Researcher: The target is a helix-turn-helix transcriptional regulator from Sphingomonadaceae: MAGRARQLIARNVRALREARRMTQEDLAGEAEVDRSYISEIENAHFSVSADLVEKLADVFGVEIYEMFHPDTAENAKHASLG

The starting nanobody, numbered sequentially along its chain, is: EVQLVESGGGLVQAGESLRLSCAASGSIGIIEMMGWYRQPPGKQREGVAAIFRLGLIMYAESVKGRFAISKANAKNTVYLQMNSLRPEDTAVYYCKVTVDYRDYWGQGTQVTVSS

Backbone model:
Amino acid sequence: MAGRARQLIARNVRALREARRMTQEDLAGEAEVDRSYISEIENAHFSVSADLVEKLADVFGVEIYEMFHPDTAENAKHASLG
Amino acid sequence: EVQLVESGGGLVQAGESLRLSCAASGSIGIIEMMGWYRQPPGKQREGVAAIFRLGLIMYAESVKGRFAISKANAKNTVYLQMNSLRPEDTAVYYCKVTVDYRDYWGQGTQVTVSS
Repeated sequence: MAGRARQLIARNVRALREARRMTQEDLAGEAEVDRSYISEIENAHFSVSADLVEKLADVFGVEIYEMFHPDTAENAKHASLG
Repeated sequence: EVQLVESGGGLVQAGESLRLSCAASGSIGIIEMMGWYRQPPGKQREGVAAIFRLGLIMYAESVKGRFAISKANAKNTVYLQMNSLRPEDTAVYYCKVTVDYRDYWGQGTQVTVSS
């Protein structure tokens, strides 16, 4: 089963992406990876390297620690509703 | 539609090797990824290895250095070379291929590793 860090990354990536109204294709383009790779991350199928986590944080404009933070997904959803 | 034919599973002893194959046929558009997933007894299906259209390869940590994924683009076929097999590698192994945003799954092939 997926580890806690993997599940947090999956949830936070999806929430941050959706809050910025990005498709998986949009995020993949910004991060220079395949759309299906973003899909695999968001479904917690594989663990993600620290370098990729940093790259995603840069794309989203957040701190690296926020990618692992348990509140990031909810905070992102509330901000997008505003 | 896309059809997947998996082969190569079986019963082996710890330390031995197996090679799985999965050939995709039918209405093949752009293949976005090809991958192997496994479901150990009593557990949920987990990712084992995937190869993406742009060349990125992912492995589960538990198989790095022992398993190698590869593909033959002309045959629309993905392979999983499984070396140094361990009893905990025992699972039903599934091929997944993503074509035009749709996931296609194989029927699964049993791999059993005895000590």

Modeller: All structures and effects here come from computer prediction, with nothing measured in a lab.

Researcher: The first trial makes two swaps in the binder: Leu56 to Tyr in CDR2 and Tyr101 to Arg in CDR3. Leu56 rests against the target's Tyr37, while Tyr101 hydrogen-bonds to its Glu25 and leans on its Arg35. Does the pair bring stronger predicted binding?

Modeller: No, it about matches the starting design, which remains the incumbent. Tyr56 shifts to the target's Val33 and hydrogen-bonds to the backbone of the target's Glu32. Arg101 forms a salt bridge with Glu25 but sits near the like-charged Arg35, so gains and costs may cancel.

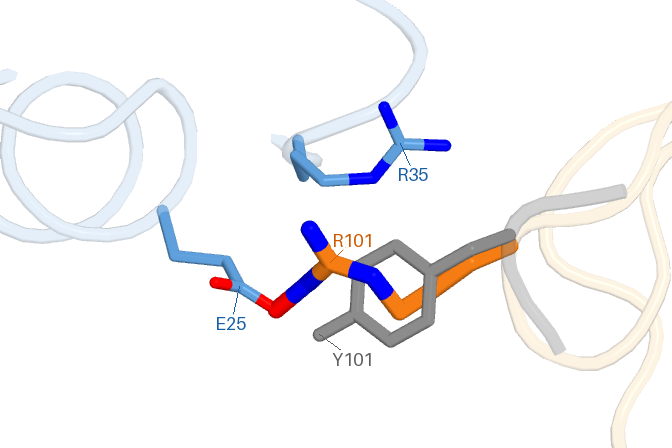
Tyr101 to Arg beside the target's Glu25 and Arg35, with the old side chain gray, the new one orange and target residues blue. These views use one predicted model apiece and draw its polar contacts as dashes; only those that persist from model to model count as bonds in the text.

Researcher: Next come Tyr101 to Lys and, in CDR1, Met33 to Leu. Met33 lies against the target's Ser36 and Glu40. What's the predicted effect on binding?

Modeller: Strongly positive, and both swaps enter the incumbent. Leu33 keeps the same partners. Lys101 makes a salt bridge with Glu25 while still lying along Arg35. The new charge pair is a plausible cause, but this trial cannot separate the two swaps.

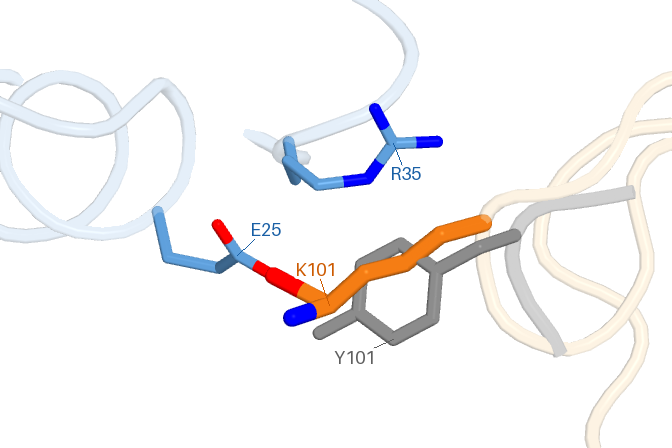
Tyr101 to Lys, with the target's Glu25 and Arg35.

Researcher: Would Leu33 to Phe together with Leu56 to Glu be expected to raise or lower binding? Those leucines cover the target's Ser36 and Glu40, and its Tyr37, respectively.

Modeller: Lower it sharply, most likely. The model finds no reliable way to dock this variant. Phenylalanine may be too bulky, or glutamate may be unwelcome beside an aromatic ring on an acidic surface. Either or both could be responsible.

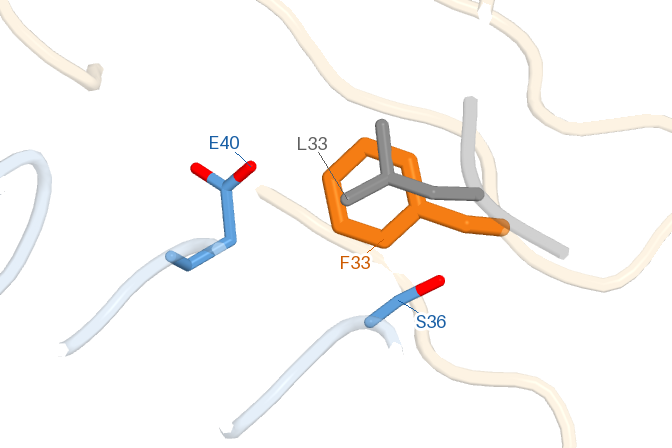
Leu33 to Phe, with the target's Ser36 and Glu40.

Researcher: In CDR2, Met58 touches the target's Tyr37 and Phe46. Is the Met58 to Tyr variant a stronger or weaker binder than the incumbent?

Modeller: Much weaker, by prediction. Tyr58 keeps Phe46 and hydrogen-bonds to the backbone of the target's Ser47, but leaves Tyr37. The binder's own Tyr37 and Ala50 lose Phe46, its Phe52 trades the target's Glu40 for Phe46, and its Asp103 comes near the like-charged Glu40. The large ring seems to shift the whole interface.

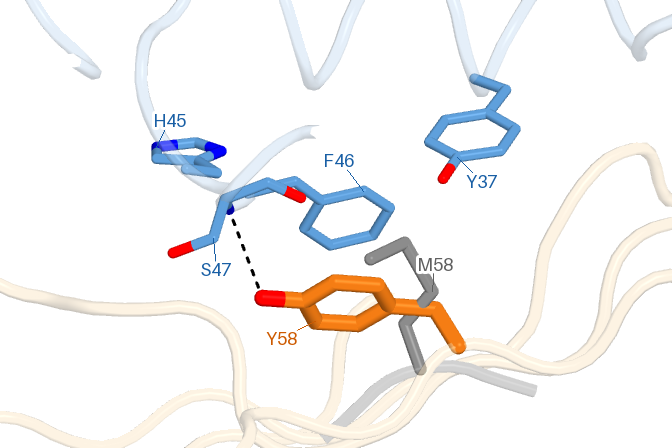
Met58 to Tyr, with the target's Tyr37, His45, Phe46 and Ser47.

Researcher: Leu54, also in CDR2, rests on the target's Asp34 and makes a backbone hydrogen bond to it. What's the binding outcome of Leu54 to Phe?

Modeller: A predicted reduction. Phe54 only grazes Asp34, and the hydrogen bond is gone. A bulky nonpolar ring offers a carboxylate little and probably keeps the loop from settling close.

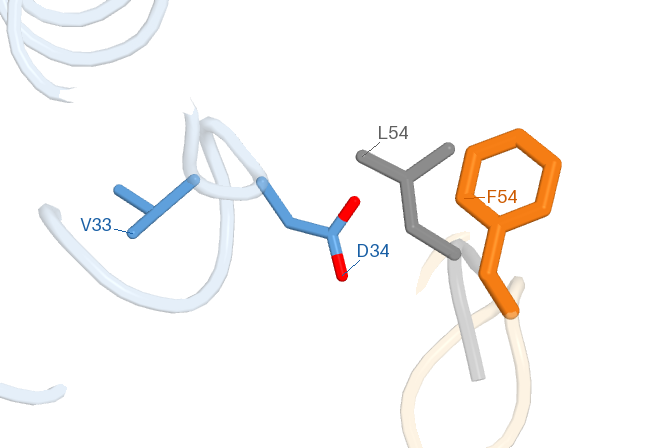
Leu54 to Phe, with the target's Val33 and Asp34.

Researcher: The CDR2 residue Phe52 spans the target's Asp34, Ser36, Tyr37 and Glu40. Does Phe52 to Leu strengthen binding?

Modeller: No, predicted binding matches the incumbent, which keeps its Phe. Leu52 holds those contacts except Glu40, which the binder's Met58 picks up. The binder's Glu32 also loses a backbone hydrogen bond to Ser36. Apparently a nonpolar side chain can serve here without being aromatic.

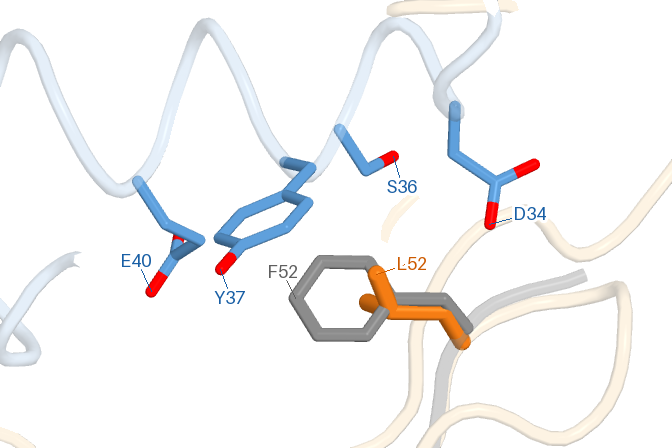
Phe52 to Leu, with the target's Asp34, Ser36, Tyr37 and Glu40.

Researcher: Back to Met58, against the target's Tyr37 and Phe46. What's the modelled effect of Met58 to Leu?

Modeller: Positive, so Leu58 joins the incumbent. It touches the same two rings, so the contacts alone don't explain the gain. Leucine may fit them with less flexibility than methionine and without tyrosine's bulk.

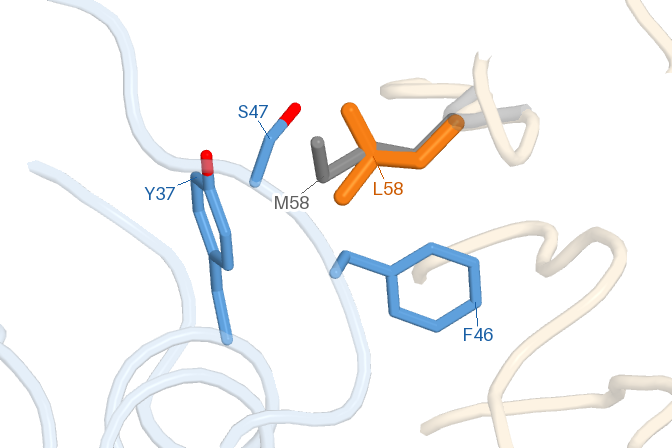
Met58 to Leu, with the target's Tyr37, Phe46 and Ser47.

Researcher: Would Phe52 to His, over the target's Asp34, Ser36, Tyr37 and Glu40, be expected to raise or lower binding?

Modeller: Lower it greatly, most likely. No trustworthy arrangement of the complex emerges. Since leucine is tolerated, I suspect histidine's polarity: burying its ring nitrogens is costly unless they find hydrogen-bond partners.

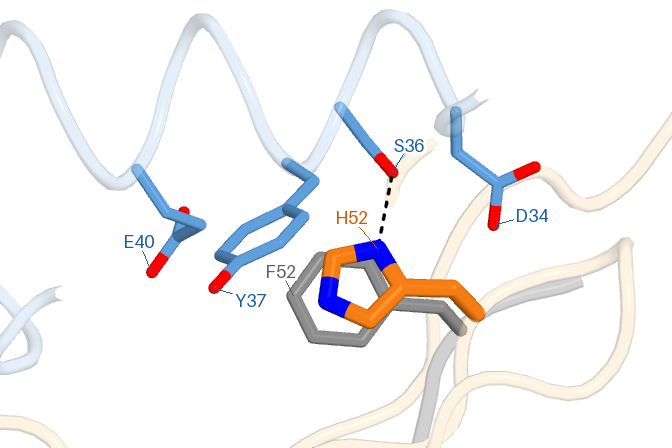
Phe52 to His, with the target's Asp34, Ser36, Tyr37 and Glu40.

Researcher: Lys96 in CDR3 forms a salt bridge with the target's Glu40. Is the Lys96 to His variant stronger or weaker?

Modeller: Far weaker in the prediction. His96 hardly reaches Glu40. Histidine is shorter and mostly uncharged at neutral pH, so the lost salt bridge is the likely cause.

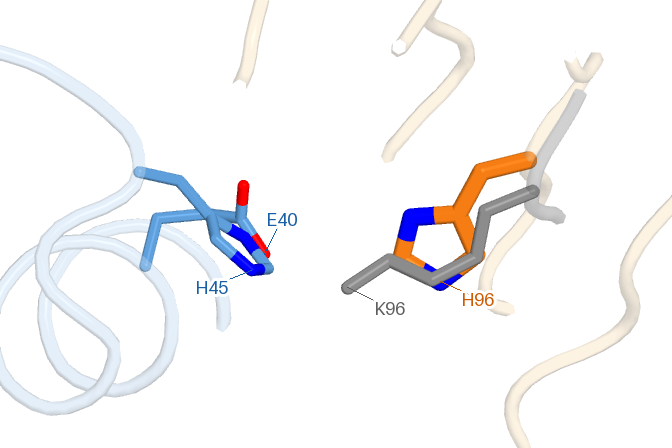
Lys96 to His, with the target's Glu40 and His45.

Researcher: What's the outcome of Leu54 to Ser, where the leucine has its side-chain contact and backbone hydrogen bond with the target's Asp34?

Modeller: An improvement in predicted binding, and Ser54 is carried forward. It keeps the backbone bond and adds another hydrogen bond to Asp34. A small hydroxyl group seems to suit that carboxylate better than leucine or phenylalanine does.

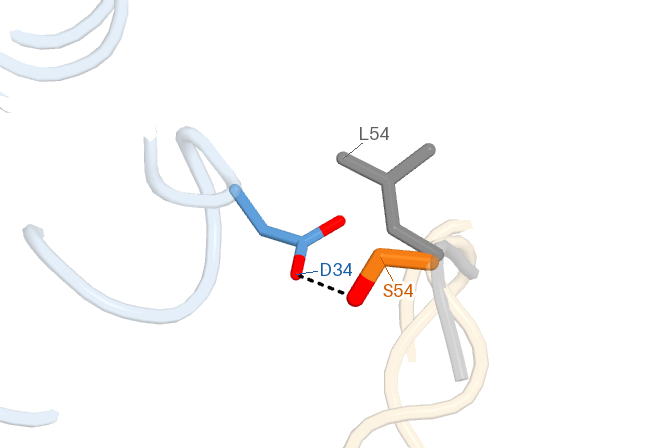
Leu54 to Ser, with the target's Asp34.

Researcher: Thr98 in CDR3 just brushes the target's Arg35. Does Thr98 to Val bring stronger binding?

Modeller: No, computed binding stays about level, and the incumbent keeps Thr98. Valine is similar in size and touches Arg35 just as lightly, which suggests that the threonine hydroxyl contributes little.

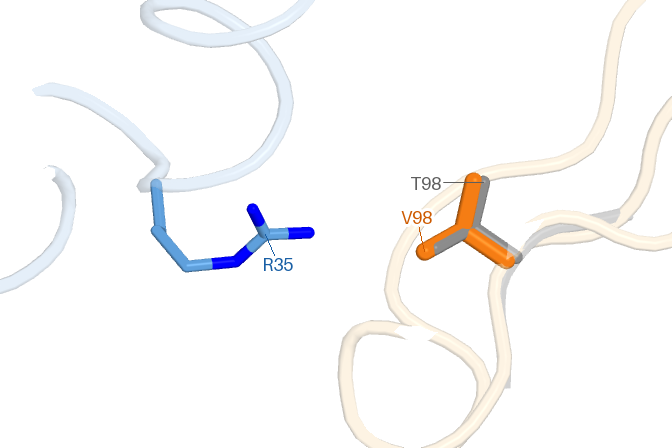
Thr98 to Val, with the target's Arg35.

Researcher: And what's the predicted effect of Thr98 to His, at that same glancing contact with Arg35?

Modeller: Strongly negative. His98 presses against Arg35 and hydrogen-bonds to it. But the binder's Lys101 loses both its salt bridge with Glu25 and its contact with Arg35, and the binder's Glu32 loses its backbone bond to Ser36. The larger side chain appears to displace interactions worth more than those it adds.

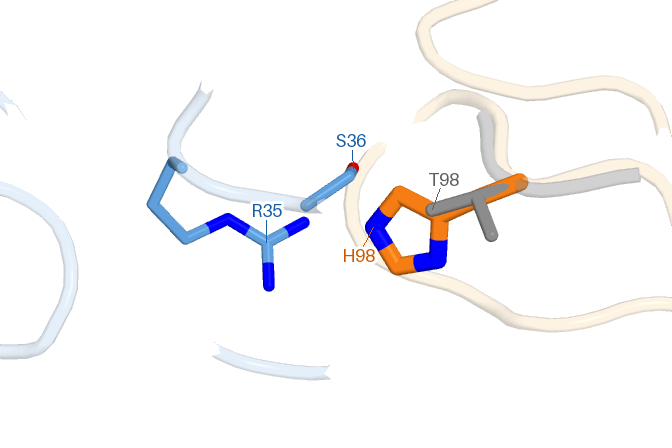
Thr98 to His, with the target's Arg35 and Ser36.

Researcher: Would Phe52 to Tyr be expected to raise or lower binding? That adds a hydroxyl to the ring covering the target's Asp34, Ser36, Tyr37 and Glu40.

Modeller: Lower it, most likely. Tyr52 touches the same residues, so the contacts give no clear reason. The hydroxyl gains no hydrogen bond to the target and may be costly to bury, which would fit the results for histidine and leucine.

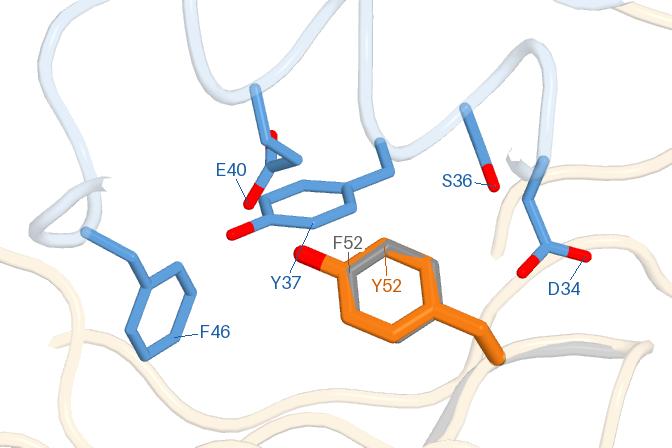
Phe52 to Tyr, with the target's Asp34, Ser36, Tyr37, Glu40 and Phe46.

Researcher: Now Leu33 to Arg together with Lys96 to Arg. Leu33 sits against the target's Ser36 and Glu40, and Lys96 pairs with that same glutamate. Stronger or weaker?

Modeller: Predicted to be much weaker, with no dependable binding orientation. Arginine complements glutamate in charge, but two large cations may crowd and repel each other here. Neither swap can be blamed individually.

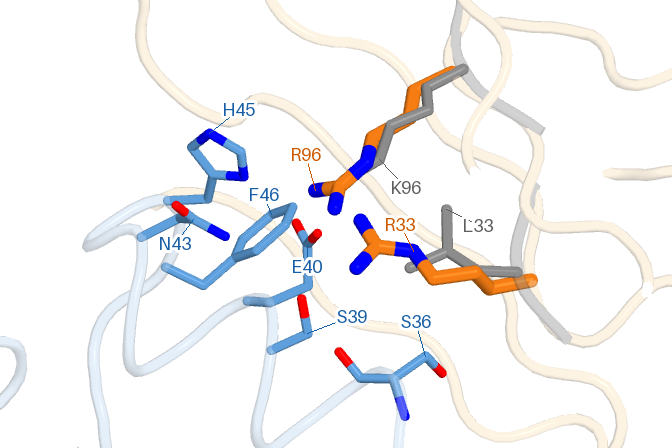
Leu33 to Arg and Lys96 to Arg, laid onto the earlier design's pose, with the target's Ser36, Ser39, Glu40, Asn43, His45 and Phe46.

Researcher: What's the binding outcome of Lys96 to Val, replacing the salt bridge partner of the target's Glu40?

Modeller: A large predicted reduction. Val96 makes no lasting contact with the target. As with histidine, the position seems to need lysine's reach and positive charge.

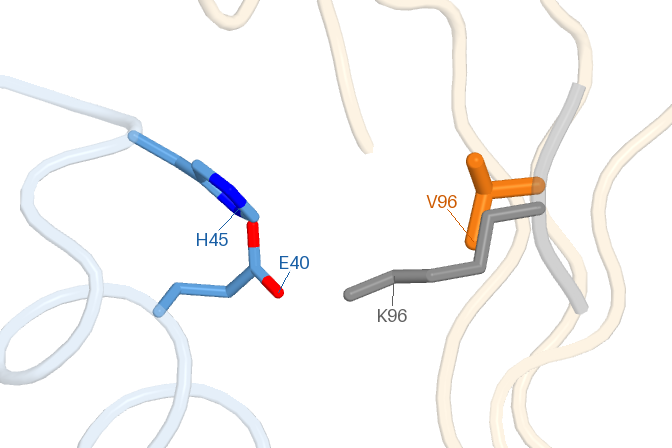
Lys96 to Val, with the target's Glu40 and His45.

Researcher: Leu33 to Met restores the starting residue against the target's Ser36 and Glu40. Does it give stronger binding?

Modeller: No, the prediction is on par with the incumbent, so Leu33 stays. Met33 has the same partners, though the binder's Glu32 loses its backbone bond to Ser36. With the two residues nearly interchangeable here, Lys101 probably supplied most of the second trial's gain.

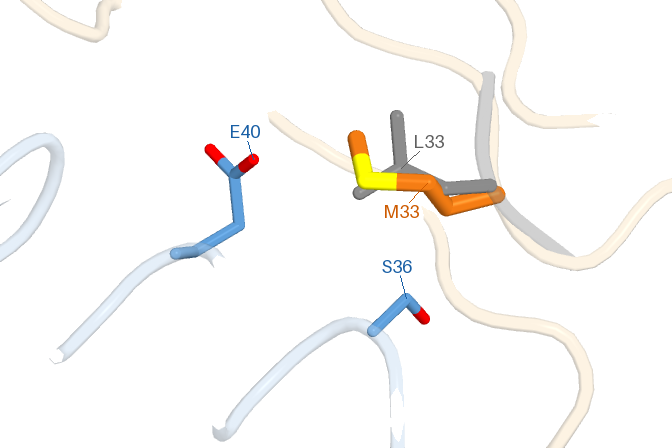
Leu33 to Met, with the target's Ser36 and Glu40.

Researcher: What's the modelled effect of Leu33 to Ile, at the same contact with Ser36 and Glu40?

Modeller: Negative. Ile33 still touches both, so the contacts don't account for it. Unlike leucine and methionine, isoleucine branches right next to the backbone, which may fit this spot less well.

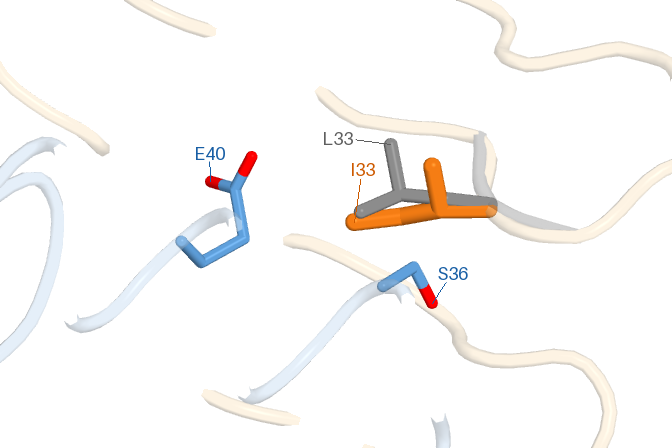
Leu33 to Ile, with the target's Ser36 and Glu40.

Researcher: Which design comes out best overall?

Modeller: The one carrying Met33 to Leu, Leu54 to Ser, Met58 to Leu and Tyr101 to Lys. Its interface is modelled with confidence, and its predicted binding is far better than the starting design's. Its sequence is: EVQLVESGGGLVQAGESLRLSCAASGSIGIIELMGWYRQPPGKQREGVAAIFRSGLILYAESVKGRFAISKANAKNTVYLQMNSLRPEDTAVYYCKVTVDKRDYWGQGTQVTVSS

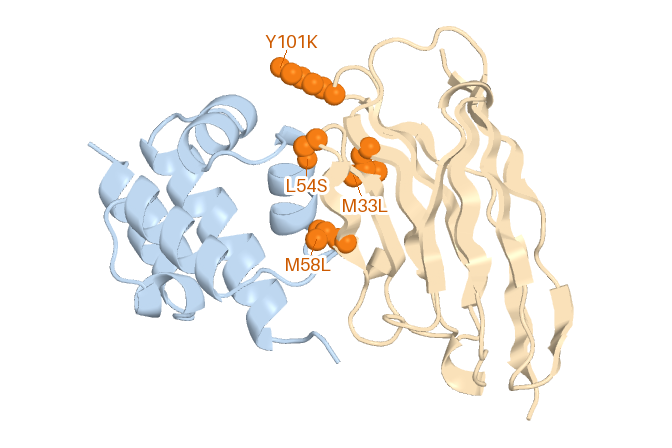
The final complex, with the target pale blue, the binder pale orange and side chains that differ from the start as orange spheres.

Researcher: So what does this target want from a binder?

Modeller: The predictions favor nonpolar packing combined with well-placed charges. Lys96 should pair with the target's Glu40, and Lys101 with its Glu25. The binder's Glu32 also pairs with the target's Arg35, though no trial varies it. At binder position 54, a small hydrogen-bonding serine suits the target's Asp34.

For packing, they favor Phe or Leu at binder position 52, Leu or Met at 33, and Leu at 58 against the target's Tyr37 and Phe46. Leu56 also covers that tyrosine. The nanobody's framework Tyr37, never varied, hydrogen-bonds to the target's Glu40 and touches its His45 and Phe46.

They disfavor short, uncharged replacements for Lys96, polar rings at 52, isoleucine at 33, and bulky rings at 54, 58 or 98. At 58 and 98, even a new hydrogen bond comes with much weaker predicted binding when neighboring contacts are lost.